Designing a minibinder for dual specificity protein phosphatase 23

The target is dual specificity protein phosphatase 23 from Aspidochirotida, and the sequence used here may be a single domain of the protein.

Target sequence: MPATTPPPFFSWVVPNKLAAHGLPSSASEVQYLEEVGIKHVAVLMKERQPPVEEAPSINWSFIGIEDFTAPTIQQVQDFLDVVKKGIDQNEAVSVHCFRGRGRTGTMLACYFVKFENLSADEAIKKVRDLRPGSIETKDQEDLVGDFYEYCKTEKAEEKD

The site is formed by target loops that present both aromatic and charged side chains. A helical minibinder of 63 residues meets them with its second and third helices.

Starting binder: SAERAYRLLAEFIAEYRRENGADVSDEDVYIAAENAGYDAADRGELSMEELIAWVRRLEELFQ

Backbone model:
Amino acid sequence: MPATTPPPFFSWVVPNKLAAHGLPSSASEVQYLEEVGIKHVAVLMKERQPPVEEAPSINWSFIGIEDFTAPTIQQVQDFLDVVKKGIDQNEAVSVHCFRGRGRTGTMLACYFVKFENLSADEAIKKVRDLRPGSIETKDQEDLVGDFYEYCKTEKAEEKD
Amino acid sequence: SAERAYRLLAEFIAEYRRENGADVSDEDVYIAAENAGYDAADRGELSMEELIAWVRRLEELFQ
């Protein structure tokens, strides 16, 4: 088989467990995801799709968000469910939008809030340190804060 | 300004089509134009507001 090529801006955010990237645009780019062990991909953009037929072993989840906008809390939960499935199955997950920065960075910050117990500010800073340019709009930043408060309310209700 | 972004986008599309011939697909033009907007913003040549205007106009033109 010919060598594969990573999709644009590919990097591991949590080594061997969670990666982020831009839109894969060729068979080689989606087959790279298979090659590095990614079994689940959350697709955050709705304007274009990766060539999913070229990587049939991947479980593709479509959580389309309008570019330059924040996800809904439900869309965050849908993304985190994909990540949890990967964790439970010991399988790597990736997440992407067009360039892997705005929509993707927002979801990554929410991952750190939920699964690493960071504050919204800590999560945003961590994602920007790992992937410079992440989280492009004020509404996206504000959504991370809203999700942090959502998680606090959820934990309080569980203890009751 | 939004008007500056619209003018620069139109110029990019026209030049891209000239360079790549009449049979270049709308999909190829769209991807190239969107990447060019992001690259220009990274170089400081477009503000964030101008990048958003560029992408929104691009979406409108290629509905």

At the start, helix 2 runs past the target's R48, F98, R99 and R101, while helix 3 lies against the target's F68. All structures and binding effects described here are computed predictions, not measurements. Each trial makes one change to the baseline, meaning the best design so far, and is judged against it.

What happens when the binder's A41, on helix 2, becomes tyrosine? A41→Y outperforms the starting design in silico. Alanine has no consistent contact with the target, whereas the longer tyrosine just reaches the target's R101. An aromatic ring can interact favorably with arginine, but so light a touch may not fully explain the gain. Y41 joins the baseline.

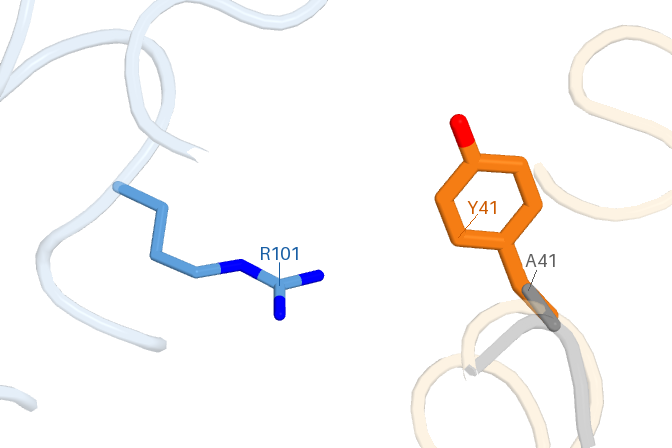
A41→Y beside the target's R101, with the old side chain in gray, the new one in orange and target residues in blue. In every panel, a dashed line is a polar contact in that particular model; the text goes by what most predictions agree on, which may be fewer bonds.

How does tyrosine fare in place of the binder's N35, also on helix 2? N35→Y comes out behind in the prediction, so N35 stays. Asparagine rests against the target's F98 and forms a hydrogen bond with R99. Tyrosine lies against both residues but loses that bond, which suggests that a larger surface does not make up for a well-placed polar group here.

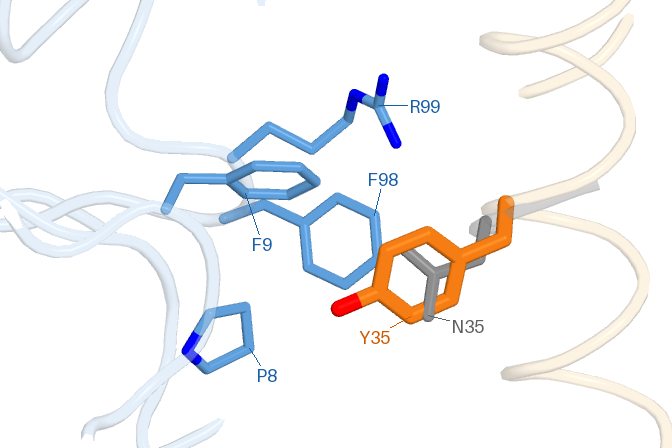
N35→Y with the target's P8, F9, F98 and R99.

What does R56→F do on the binder's helix 3? It underperforms in silico and is dropped. In this baseline, arginine forms a salt bridge with the target's E66 and a hydrogen bond to the backbone of D67. Phenylalanine can make neither and settles against the target's F68 instead. The new nonpolar contact apparently does not repay the loss of those polar ones.

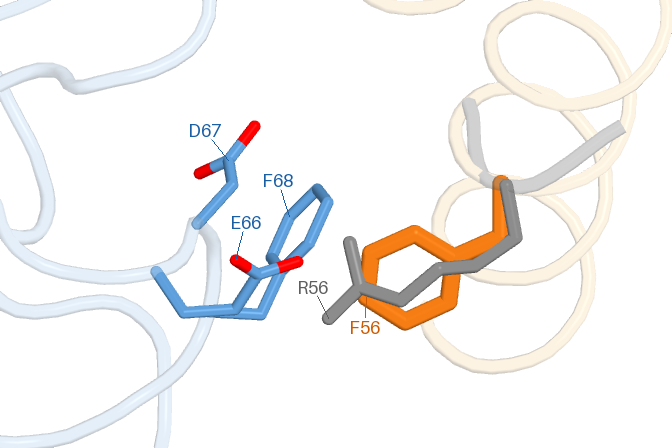
R56→F with the target's E66, D67 and F68.

What follows from enlarging a ring on the binder's helix 2 with Y30→W? The variant comes out ahead in the prediction, and W30 is carried forward. Both rings lie against the target's R48, so the main partner is unchanged. Tryptophan offers a broader, electron-rich face, which plausibly suits the flat, positively charged end of arginine and covers more of its side chain.

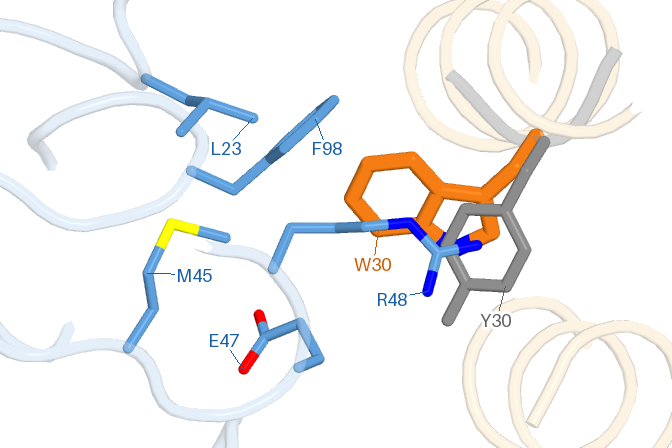
Y30→W with the target's L23, M45, E47, R48 and F98.

How does the design respond to I31→V at the next binder position? The prediction is about level, and the baseline keeps I31. Isoleucine only grazes the target's S25 and F98 in this baseline, while valine sits against R48 and F98. Both are branched and nonpolar, and either seems adequate for this space despite the shift in contacts.

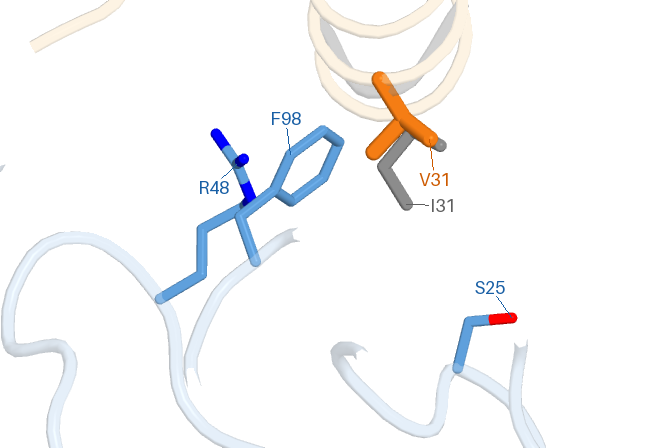
I31→V with the target's S25, R48 and F98.

What is the effect of removing a hydroxyl from the binder with Y41→F? The two designs perform much alike in silico, so Y41 remains. Phenylalanine brushes the target's R101 just as tyrosine does. This implies that the earlier gain over alanine owes more to the ring or its bulk than to the hydroxyl.

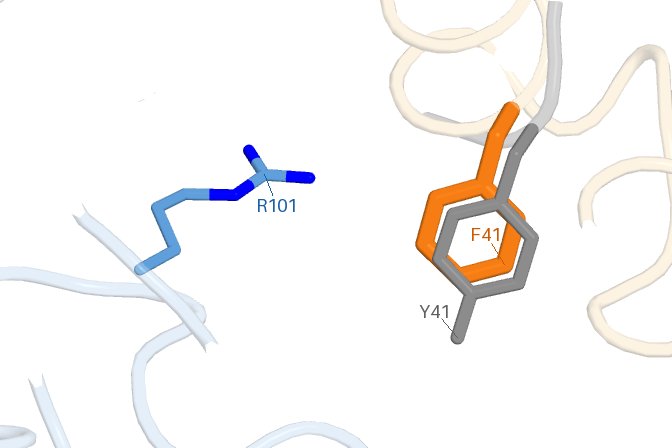
Y41→F beside the target's R101.

What happens when the binder's E34, in the middle of helix 2, becomes methionine? E34→M outperforms the baseline in silico and is kept. Glutamate lies against the target's F98, but it also holds a negative charge near the target's acidic E47 and D67. Methionine preserves the F98 contact with a flexible, uncharged side chain. Relief from repulsion is the likely benefit, perhaps helped by a better match to the aromatic ring.

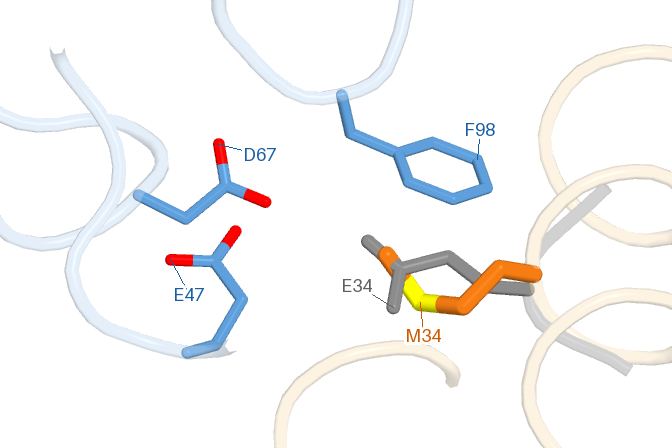
E34→M with the target's E47, D67 and F98.

How does neutralizing another binder glutamate, with E27→Q, turn out? It makes little difference to the prediction, and E27 stays. Near the start of helix 2, glutamate lies along the target's R48 and forms a salt bridge with it. Glutamine gives this up and only skims the target's S25. The bridge therefore seems to add little, possibly because water competes for both charges.

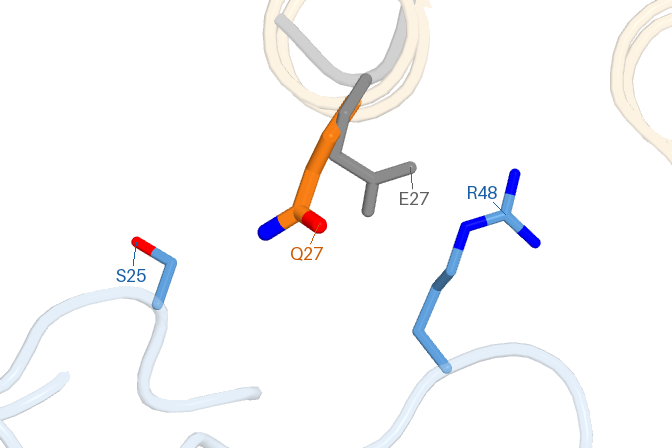
E27→Q with the target's S25 and R48.

What comes of Y38→R on the binder's helix 2? This variant comes out far behind in the prediction and is discarded. Tyrosine nestles among the target's F68, F98 and R99, linking two parts of the site. With arginine, the binder cannot be placed reliably on the target, so its new contacts are unknown. A reasonable inference is that the change removes central aromatic packing while bringing a positive charge toward the target's R99 and R101.

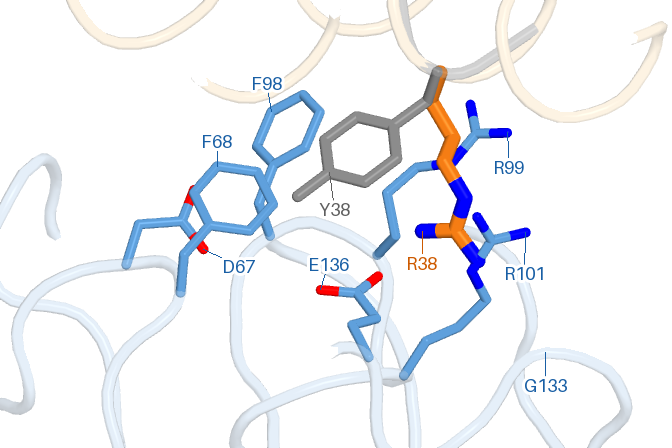
Y38→R laid onto the earlier design's pose, with target residues including F68, F98, R99 and R101.

What does adding a negative charge to the binder with N35→D do? The result roughly matches the baseline in silico, and N35 is retained. Aspartate is close to asparagine in size and keeps the contact with the target's F98, while a salt bridge to R99 takes the place of the hydrogen bond. Either way of engaging that arginine appears to serve, with no clear reward for the charge.

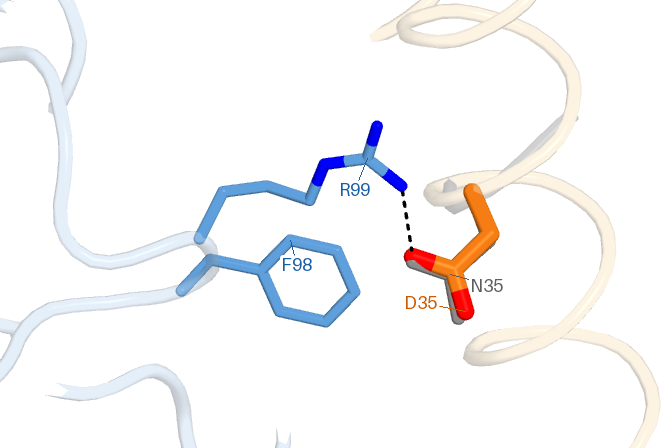
N35→D with the target's F98 and R99.

And what if the same binder position becomes glycine? N35→G underperforms in silico and is not adopted. Without a side chain, the position loses its hydrogen bond to the target's R99 and has only faint contact with F98 and R99. Glycine may also loosen the helix. Taken with tyrosine and aspartate, this points to a preference for a compact side chain that makes a polar contact with R99.

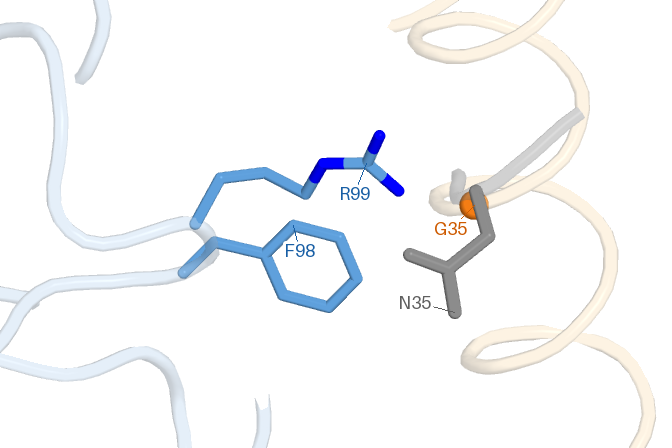
N35→G with the target's F98 and R99.

How does a shorter acid fare in the binder, with E27→D? It comes out neither ahead nor behind in the prediction, leaving the baseline as it is. Aspartate still forms the salt bridge with the target's R48 but no longer lies along its side chain. The extra packing that glutamate supplies seems dispensable.

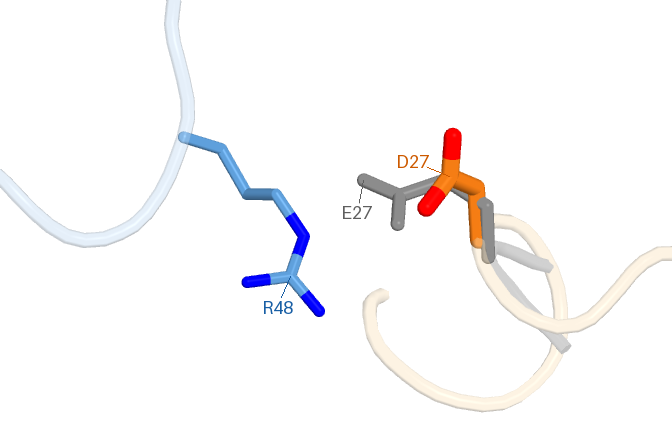
E27→D beside the target's R48.

What results from putting a small polar residue on the binder's helix 3 with R56→S? The predicted outcome is essentially unchanged, and R56 stays. In the present baseline, arginine makes only glancing contact with the target's D67, F68 and T69, and serine makes no lasting contact at all. The earlier R56→F trial starts from a baseline in which arginine has a salt bridge and a hydrogen bond to lose. That may account for the different outcomes, although phenylalanine could also carry a cost of its own.

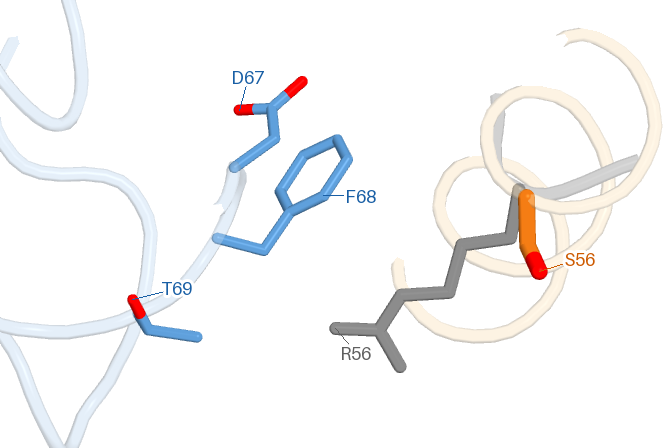
R56→S with the target's D67, F68 and T69.

What about serine on the binder's helix 2, with E27→S? The variant runs about even with the baseline in silico and is not carried forward. Both the packing and the salt bridge with the target's R48 disappear, and serine finds no steady partner. Since glutamine, aspartate and serine all perform about as well as glutamate, this position probably contributes little to predicted binding.

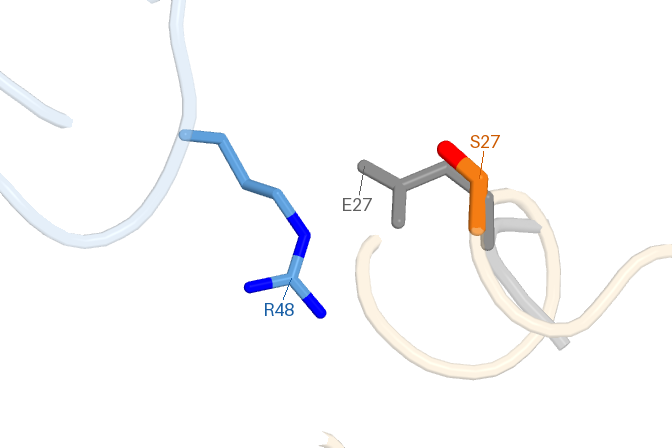
E27→S beside the target's R48.

How does Y41→F fare now that the binder also carries W30 and M34? Once again the prediction shows no clear difference, and tyrosine is kept. Each ring makes only slight contact with the target's R101. The changes elsewhere on helix 2 do not appear to have given the hydroxyl a role.

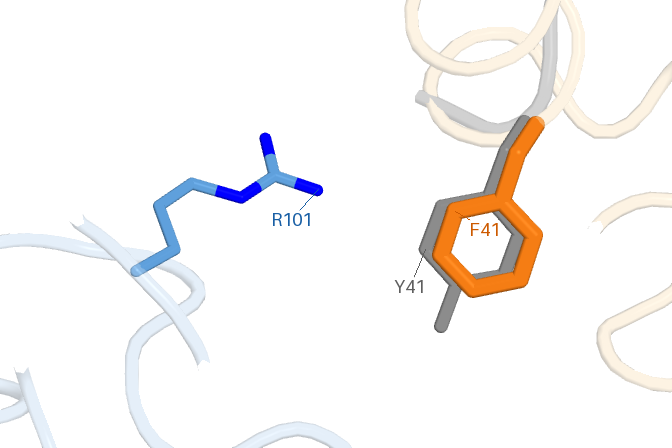
Y41→F with the target's R101.

What happens when the binder's I52, on helix 3, becomes alanine? I52→A comes out behind in the prediction, so isoleucine remains. Both residues sit against the target's F68, and the identity of the partner alone does not explain the loss. Most likely, alanine's methyl group covers less of the ring than the larger, branched isoleucine does.

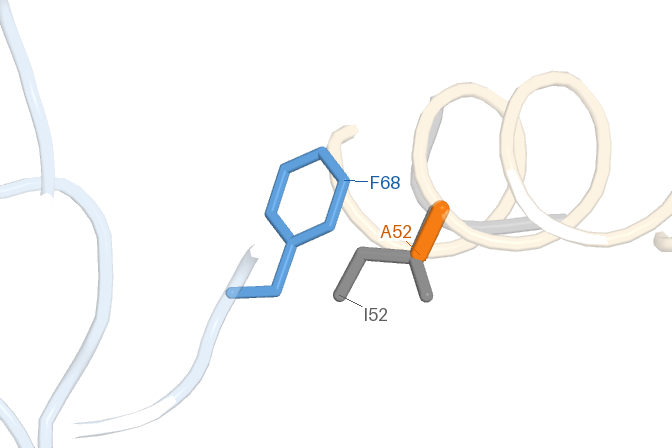
I52→A beside the target's F68.

What does a larger ring do for the binder in Y41→W? It performs on a par with the baseline in silico, and Y41 stays. Where tyrosine lightly touches the target's R101, tryptophan leans against the target's E136. All three aromatic residues give similar results here, suggesting that having a bulky ring matters more than its exact partner.

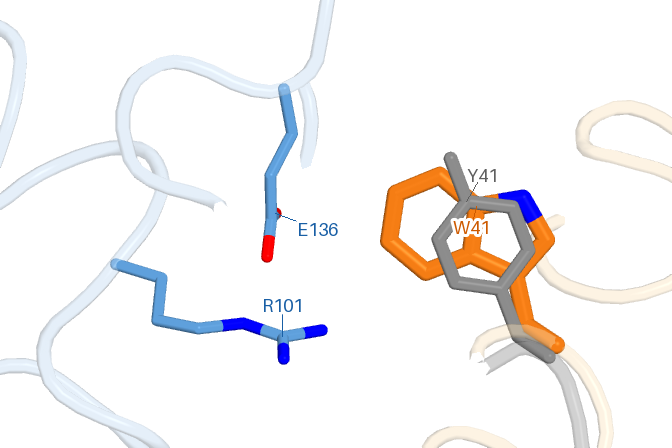
Y41→W with the target's R101 and E136.

The best design overall carries A41→Y, Y30→W and E34→M. It comes out far ahead of the starting binder in the prediction, and its interface is modelled with confidence.

Final binder: SAERAYRLLAEFIAEYRRENGADVSDEDVWIAAMNAGYDAYDRGELSMEELIAWVRRLEELFQ

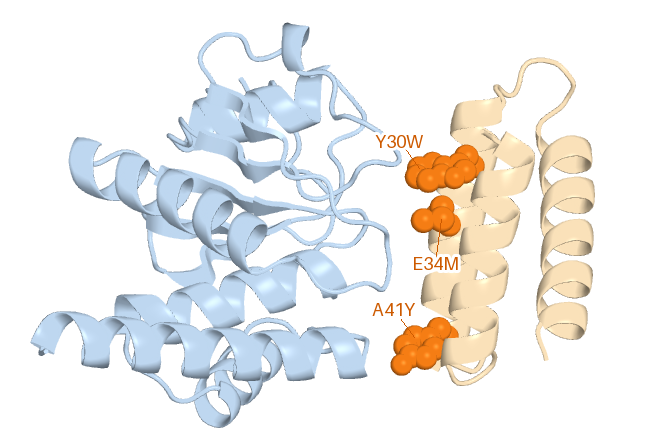
The whole final complex, with the target in pale blue, the binder in pale orange and the changed side chains W30, M34 and Y41 as orange spheres.

Against this target, the predictions favor a binder that covers the target's F68 and F98 with aromatic and nonpolar side chains. The binder's Y38 spans both rings, and its replacement by arginine causes the largest setback. On helix 3, I52 is preferred to alanine. It surrounds the target's F68 together with the binder's M48, L51 and V55, whose individual contributions are untested.

Along helix 2, the predictions favor tryptophan at binder position 30, which in the final model meets the target's E47, R48 and F98. They also favor uncharged methionine at 34, asparagine or aspartate at 35 to engage the target's R99, and an aromatic ring at 41. The binder's D39 and D42 form salt bridges with the target's R99, and D42 also with R101, though no trial tests their importance. Binder position 27 tolerates several polar residues, 31 accepts valine, and 56 accepts serine in the final design.

The predictions argue against an acid at binder position 34, close to the target's E47 and D67, and against arginine at 38. They also disfavor tyrosine or glycine at 35, alanine at 52, and trading the polar contacts of R56 for phenylalanine.